A tryptophan, the only one in the sequence, sits beside two tyrosines in a loop at one end of an otherwise largely helical binding site. The target is a YwqH-like family protein from Eubacterium, possibly one domain of it, and the binder is a 65-residue minibinder with two helices. All structures and outcomes here are computed, and none has been confirmed by experiment.

Target: MSLESLQNSLYSKQSEISAERANLSNYQAKIAEIDAIYQTLKGQKKSMKELKKDVKSFGEQSYPYWQGNVFKTKYQEKLDSQIIEGGYEAVIGEIDTNLDALNTAKTEYENKVLASQGLIGVLAAGINSLINAIENFVN

Starting binder: MEKLSLSDKVRKKARKFMEKMEEFLKDLGDDKNPDPEGKEKLKKFKKDFRDVYPSLELISSLIKS

Modelled complex:
């Protein structure tokens, strides 16, 4: 095996590990982006749930000034079906779907990080072996 | 997963919710109530309900992020 062949192999592996480190950095940036979006949506879900509770509680209070049950017969069913169920709960449900999709996407990128780290380890070991072989050749 | 795909469905639901909320507040405000105390409680209900409006704005902002 020639010194030139060893040096070419070393250069090739150094190029490969550099490219894979760039991939790893990209995967980690994607995970950070997913985490930021996830935390923002989770906070909005919590705010929506608390506001839903406040609106529901206000709608359930007795309003004697609507005697003849105007609020109950005309507005409370509309509040419950259109505002609570069709509004708050519908938005919360869609946020939950998005949180689940973000968790799945994060797991896919975490697996890419693990695979990239494994490949970097193999390439680093190969580089160390080539460096040793080059030094032994020139001795 | 692209950001636009994730936010579109939340945006659509929030927009429909805002439309339903505006219609509900209008119907409530147009209702006939001859009792002066009932009218004052209706005004308070409208005000309290409007206080949740910033949450709807916050959801719309999140959808764009």
């Amino acid at each position: 095996m020639s010194l030139e062949s060893l040096q070419n192999s070393l250069y090739s592996k150094q190029s490969e590990i550099s490219a894979e480190r760039a991939n790893l950095s990209n995967y980690q940036a994607k995970i950070a982006e997913i985490d930021a979006i996830y935390q923002t949506l989770k906070g909005q879900k919590k705010s929506m749930k608390e506001l839903k509770k406040d609106v529901k509680s206000f709608g359930e209070q007795s309003y004697p000034y609507w005697q003849g049950n105007v609020f109950k017969t005309k507005y409370q069913e509309k509040l419950d079906s259109q505002i609570i169920e069709g509004g708050y709960e519908a938005v919360i449900g869609e946020i939950d779907t998005n949180l689940d999709a973000l968790n799945t996407a994060k797991t896919e990128y975490e697996n890419k990080v693990l695979a990239s780290q494994g490949l970097i380890g193999v390439l680093a070991a190969g580089i160390n072996s080539l460096i040793n072989a080059i030094e032994n050749f020139v001795n | 997963m692209e950001k636009l795909s994730l936010s579109d469905k939340v945006r659509k639901k929030a927009r429909k919710f805002m439309e339903k909320m505006e219609e509900f507040l209008k119907d409530l405000g147009d209702d006939k109530n001859p009792d002066p105390e009932g009218k004052e409680k209706l005004k308070k209900f409208k005000k309290d309900f409007r206080d949740v409006y910033p949450s709807l704005e916050l959801i719309s902002s999140l959808i764009k992020s």

Each round mutates the working design, meaning the best binder so far, and is compared with it.

## Round 1: N33D

N33, in the loop between the binder's helices, only grazes target Y65 and W66. With N33D, predicted affinity is essentially unchanged, and the starting binder remains the working design. The aspartate is just as peripheral, which may be why its charge matters little.

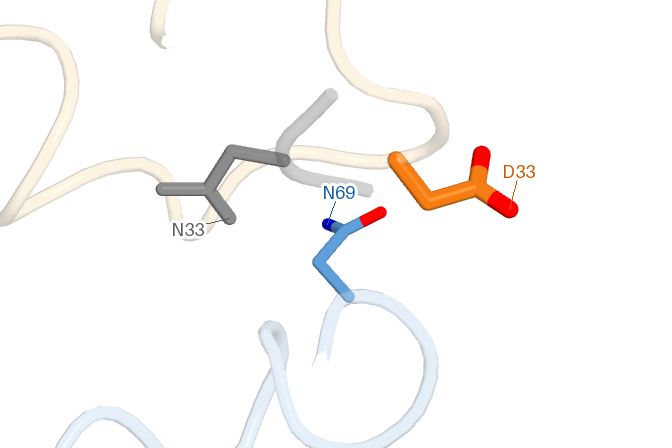
N33D near target N69, with the old binder laid onto the new pose, the old side chain gray, the new one orange and target residues blue. Dashes in these pictures mark polar contacts in a single prediction; only those that persist from model to model count as bonds in the text.

## Round 2: F17E and L62V

F17, in the binder's first helix, lies against target M48, I83, G87, Y88 and V91, while L62, in the second, touches target Q44. The combination of F17E and L62V ranks far worse and is dropped. No reliable pose emerges. Burying a carboxylate in a hydrophobic patch is a likely cost, though the two mutations are not separated.

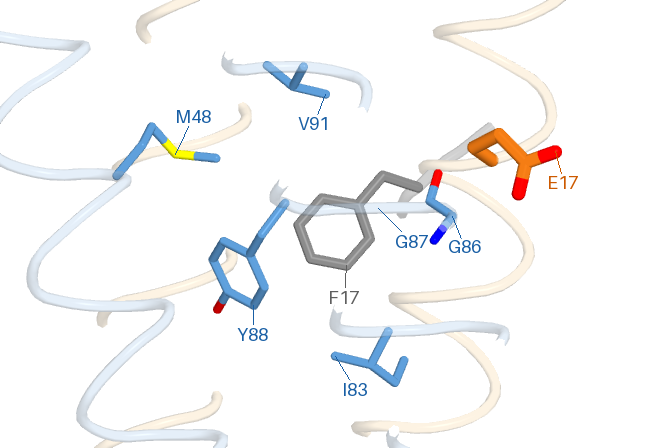
F17E with target M48, I83, G87, Y88 and V91.

## Round 3: F17Y and E37N

F17Y adds a hydroxyl to the ring in that patch, and E37N shortens a second-helix residue resting on target Y65. Computed binding goes down sharply, and neither is kept. The binder again cannot be placed with confidence. The patch may lack room or a partner for the hydroxyl, but E37N could also be responsible.

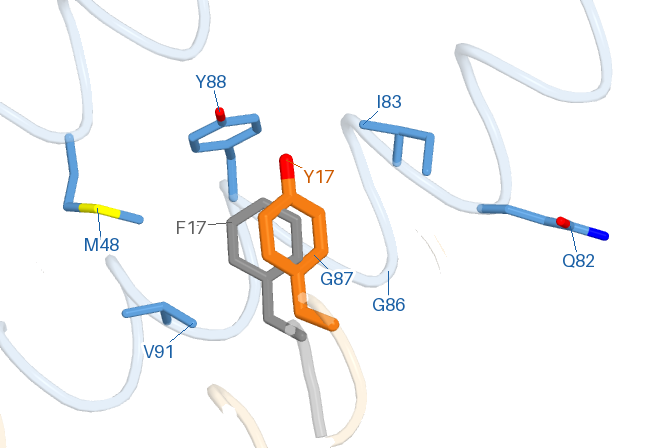
F17Y with target M48, I83, G87, Y88 and V91.

## Round 4: D35E

D35E lengthens a binder loop residue that lightly brushes target Y65. The variant ranks about the same and is not adopted. The glutamate packs against target Q67 and hydrogen-bonds to it, but such a bond may offer little over one to water.

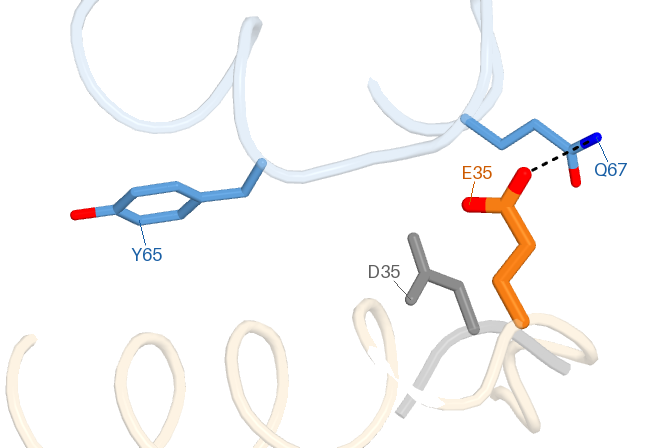
D35E with target Y65 and Q67.

## Round 5: V10I and L62Q

V10I enlarges a first-helix residue touching target E94 and I95, and L62Q puts an amide in place of the leucine on target Q44. Predicted binding holds about level, so the working design stays. The pose shifts, binder I10 meets target E94 and N98, and binder Q62 has no lasting contact. Both positions seem tolerant, unless their effects cancel.

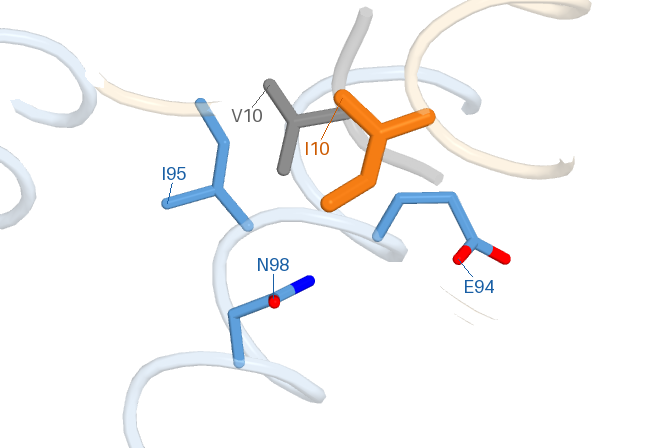
V10I with target E94, I95 and N98.

## Round 6: L58I

In the binder's second helix, L58 makes only glancing contact with target Q44. L58I leaves computed binding about where it was and is set aside. The isoleucine has no consistent target partner, suggesting that this position contributes little.

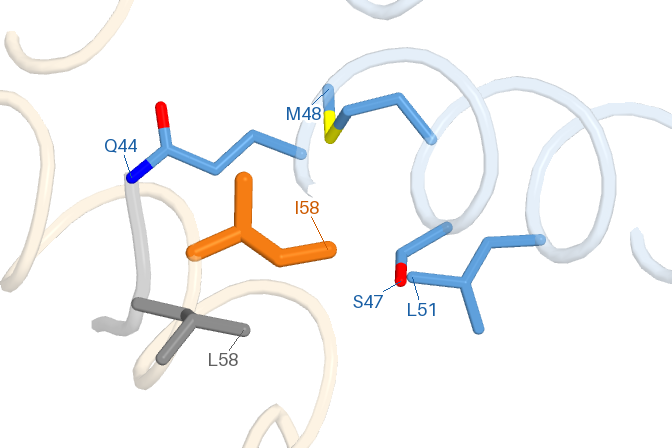
L58I with target Q44, S47, M48 and L51.

## Round 7: F17L and L42F

F17L trims the side chain in the patch around target G87, while L42F enlarges a second-helix residue lying on target W66. Predicted affinity rises, and the pair enters the working design. In a shifted pose, binder L17 retains target I83, G87 and Y88, binder F42 reaches target L79 and I83, and binder D35 hydrogen-bonds to target W66. Redistributing hydrophobic bulk may seat the helices better, but neither mutation can be credited alone.

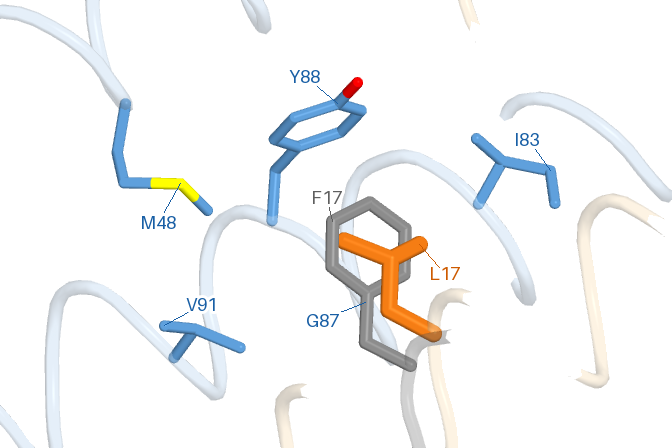
F17L with target M48, I83, G87, Y88 and V91.

## Round 8: L17W

L17W places an indole where the leucine meets target I83, G87 and Y88. Predicted binding is much weaker, so leucine stays. The tryptophan keeps those partners and hydrogen-bonds to the backbone of target I83, but binder V10, M21 and F42 each lose a contact. The large ring probably disturbs the surrounding fit, consistent with a pocket of limited size.

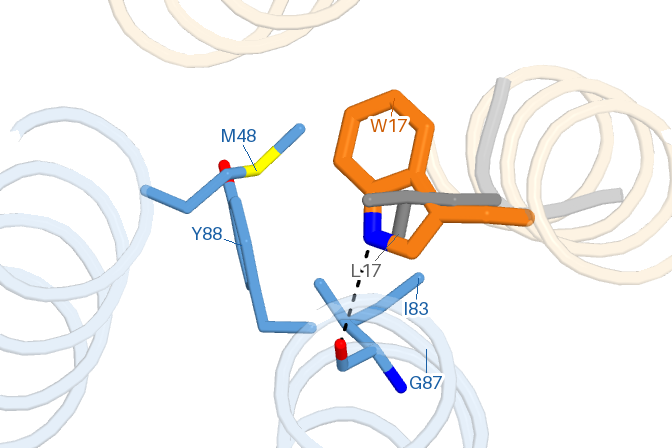
L17W with target M48, I83, G87 and Y88.

## Round 9: S7G and V10A

Binder S7, just before the first helix, forms a backbone hydrogen bond to target N98, and V10 touches target E94 and I95. Shrinking both with S7G and V10A makes little difference to predicted affinity, and neither is retained. Both new residues merely skim the target, so close packing here appears dispensable.

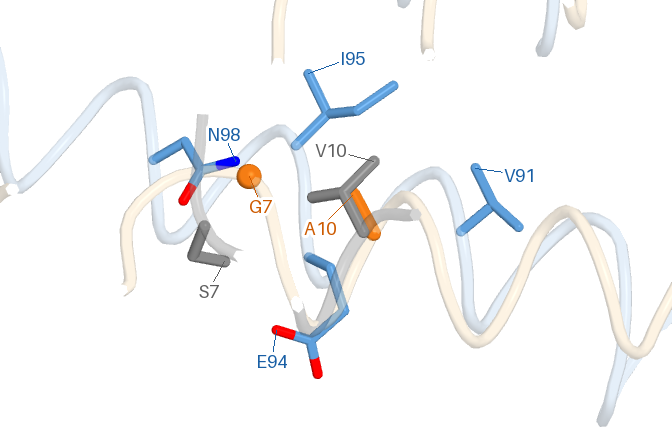
V10A and S7G with target V91, E94, I95 and N98.

## Round 10: F24W

F24, in the binder's first helix, nestles among target W66, Y75, K78 and L79. F24W ranks worse and is discarded. Despite its size, the tryptophan touches only Y75 and K78 of these, suggesting that it cannot settle into the space phenylalanine fills.

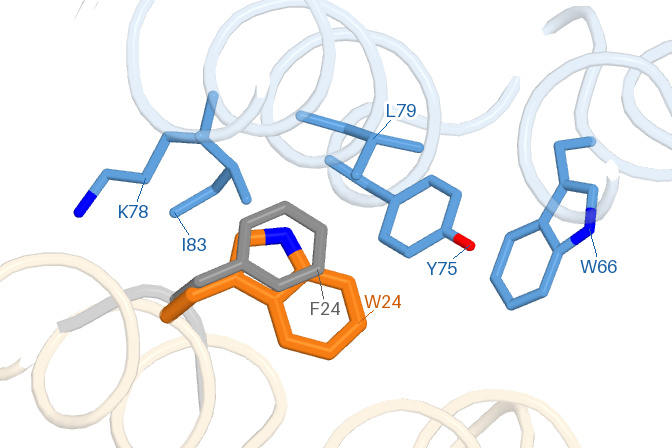
F24W with target W66, Y75, K78, L79 and I83.

## Round 11: L28K

One turn along the helix, binder L28 rests on target W66 and Y75. With L28K, computed binding goes down steeply, and the working design keeps leucine. The pose moves, the lysine touches only Y75, and binder D35 loses its hydrogen bond to W66. A charged side chain is probably a poor cover for these aromatic rings.

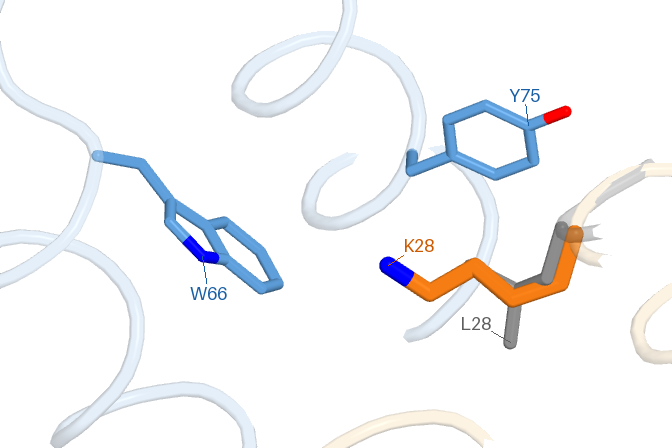
L28K with target W66 and Y75.

## Round 12: F45I

F45I replaces a second-helix ring lying against target D54, V55 and F58. Predicted affinity rises substantially, and this becomes the working design. The isoleucine keeps V55 and F58 but leaves the acidic D54. Binder F24 now reaches target F58 and binder D35 meets target Y63, although two hydrogen bonds elsewhere disappear. The compact side chain plausibly lets its neighbors close in on the target.

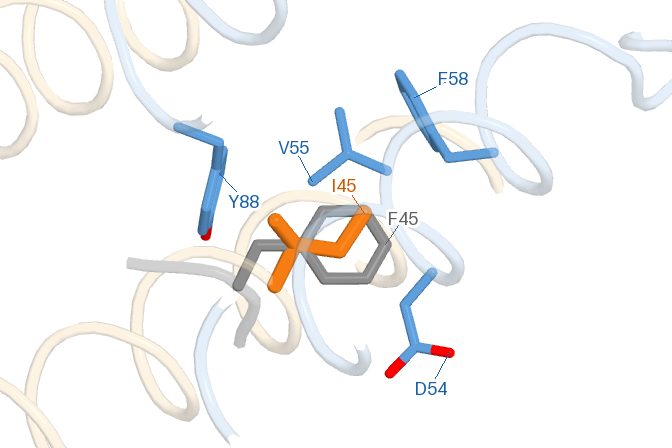
F45I with target D54, V55, F58 and Y88.

## Round 13: N33S and D35S

Binder D35 now lies against target Y63, Y65 and W66 and hydrogen-bonds to the Y65 backbone, while N33 remains marginal. N33S and D35S together give weaker predicted binding and are not carried forward. The pose shifts, S33 has no stable contact, and S35 only brushes target P64. Loosening the hold on the target's aromatic loop is the likely cost.

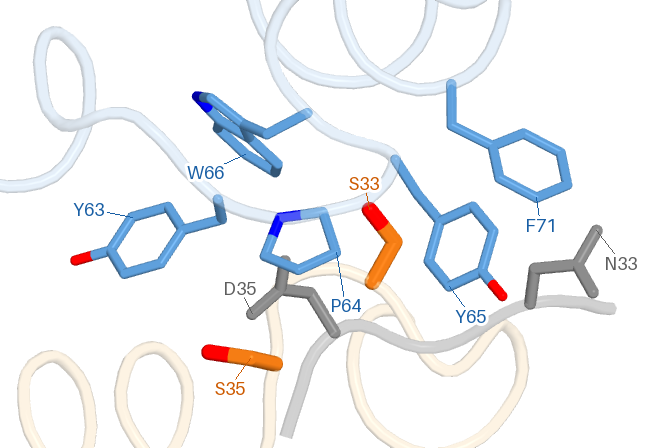
D35S and N33S with target Y63, P64, Y65, W66 and F71.

## Round 14: D35S and L56I

D35S alters the same loop contact, this time alongside L56I, at a second-helix residue touching target Q44. Predicted affinity falls, leaving the working design as it is. The serine reaches target Y65 and W66 but lacks the backbone hydrogen bond, and the isoleucine scarcely meets Q44. D35S is common to this round and the previous one, which implicates it without isolating it.

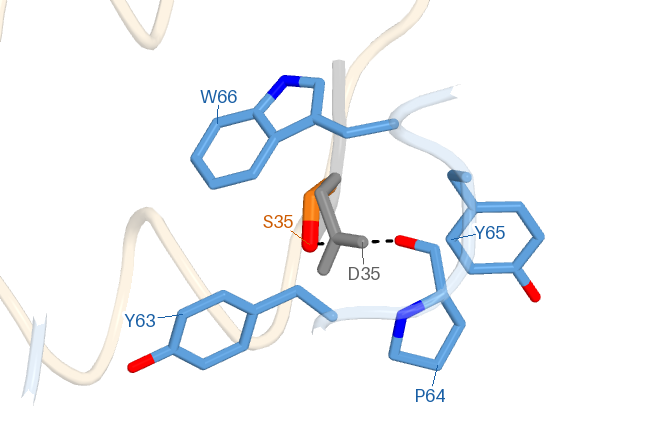
D35S with target Y63, P64, Y65 and W66.

## Round 15: F49I

F49, in the binder's second helix, spans target M48, L51 and Y88. F49I ranks far worse and is rejected. The isoleucine hardly reaches L51 and Y88, and binder D35 loses its bond to the target Y65 backbone. The substitution that helps at position 45 seems to leave a gap here.

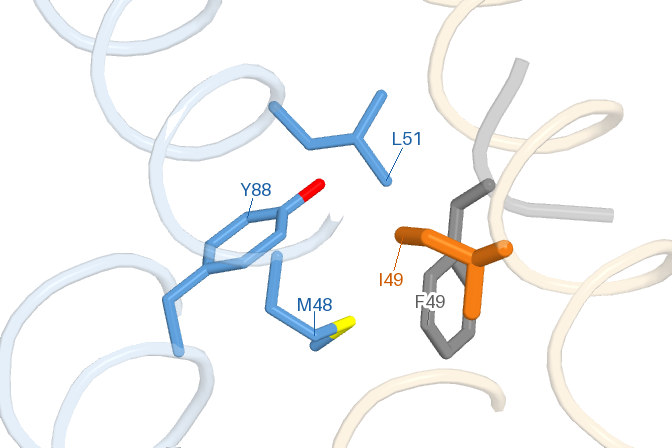
F49I with target M48, L51 and Y88.

## Round 16: K9V

Early in the binder's first helix, K9 lies against target E94. Computed binding goes down with K9V, so lysine remains. Valine still touches E94, while binder L6 loses target L102 and binder S7 its bond to target N98. Similar losses are tolerated in other rounds, so the cause may instead be the missing positive charge or valine's lower helix propensity.

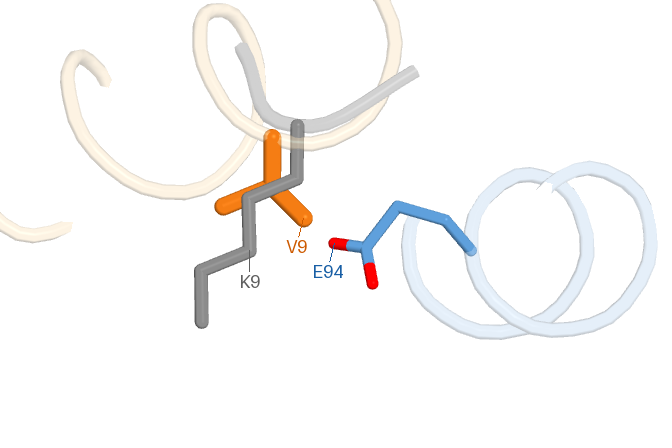
K9V with target E94.

## Round 17: D27E and N33S

D27E lengthens a first-helix residue salt-bridged to target K78, and N33S shortens the loop residue at the fringe of target Y65 and W66. The pair ranks about equal to the working design, which stands. The glutamate preserves the salt bridge, and the serine hydrogen-bonds to the target Y65 backbone. This tolerance of N33S further points to D35S as the cost in round 13.

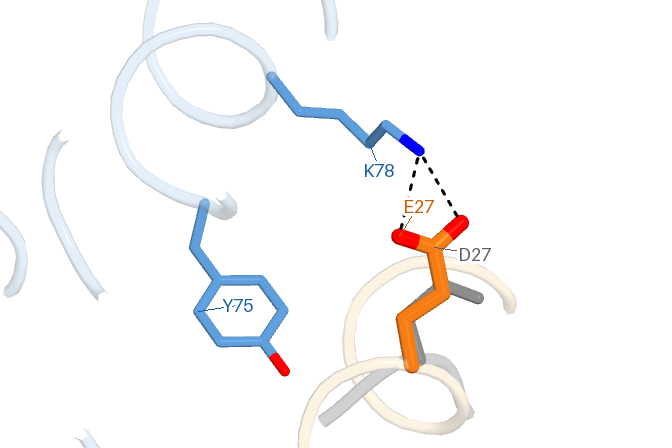
D27E with target Y75 and K78.

## Round 18: L28S

L28S puts a small polar residue in place of the leucine on target W66 and Y75. Predicted binding is weaker, and the mutation is dropped. The serine touches W66 alone. Like lysine, it meets only one of the rings, suggesting that the position needs a hydrophobic side chain able to bridge both.

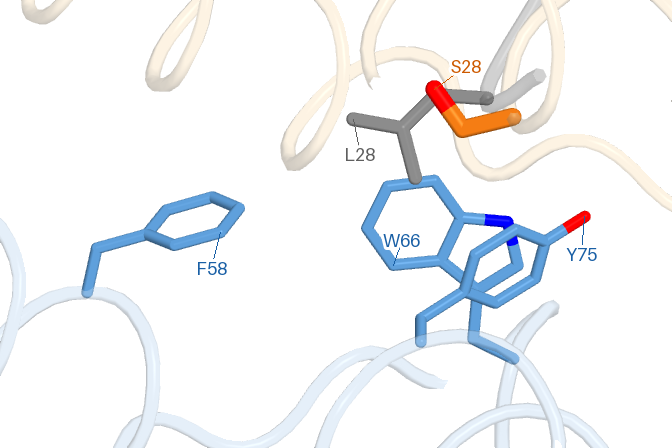
L28S with target F58, W66 and Y75.

## Round 19: D31E

D31, in the binder's loop, forms a salt bridge with target K74 and both packs against and hydrogen-bonds to target Y75. Predicted affinity barely moves with D31E, and aspartate is retained. Glutamate reproduces all these interactions, so either length of acid appears to fit.

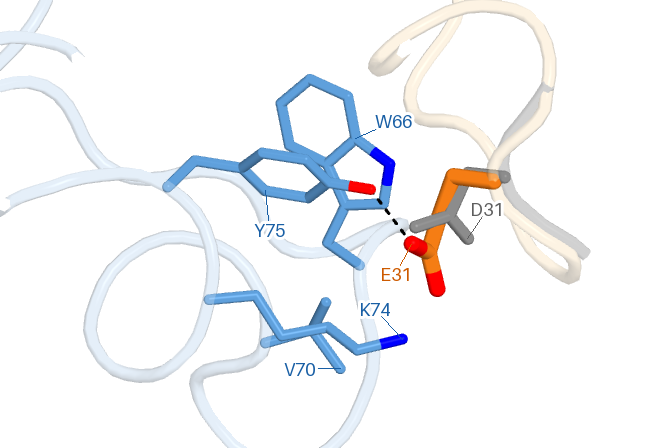
D31E with target W66, V70, K74 and Y75.

## What the predictions favor

The best design overall comes from round 12 and carries F17L, L42F and F45I. It ranks far better than the starting binder, and its interface is predicted with confidence.

Final binder: MEKLSLSDKVRKKARKLMEKMEEFLKDLGDDKNPDPEGKEKFKKIKKDFRDVYPSLELISSLIKS

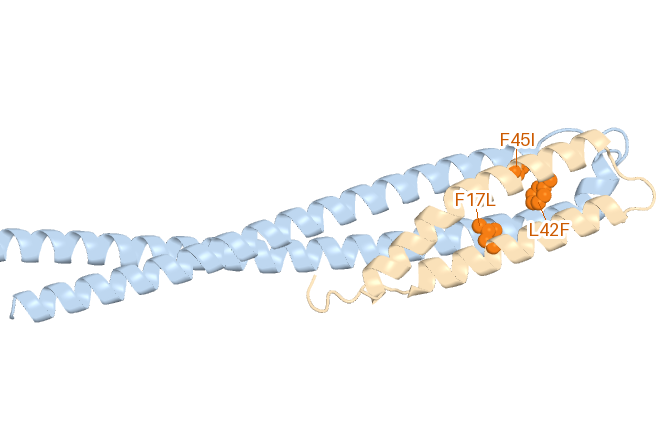
The final complex, with the target pale blue, the binder pale orange and side chains that differ from the start shown as orange spheres.

The predictions favor a hydrophobic face with side chains sized to each site. On the binder's first helix, L17 fits against target I83, G87 and Y88, F24 sits among target F58, Y75, K78 and L79, and L28 bridges target W66 and Y75. On the second, F42 touches target F58, the compact I45 meets target V55 and F58, and F49 supplies the reach to target M48, L51 and Y88.

Around this core, the models support aspartate at binder position 35 against the target's aromatic loop, and lysine at 9 beside target E94. Either acid serves at 27 and 31, opposite target K78 and K74. Binder positions 7, 10, 33 and 58 appear permissive.

The predictions disfavor tryptophan at binder positions 17 and 24, polar or charged residues at 28, isoleucine at 49 and valine at 9. Glutamate or tyrosine at 17 and serine at 35 also look unfavorable, though each appears only in paired mutations. Across these models, an added hydrogen bond tends to count for less than a well-fitted hydrophobic side chain.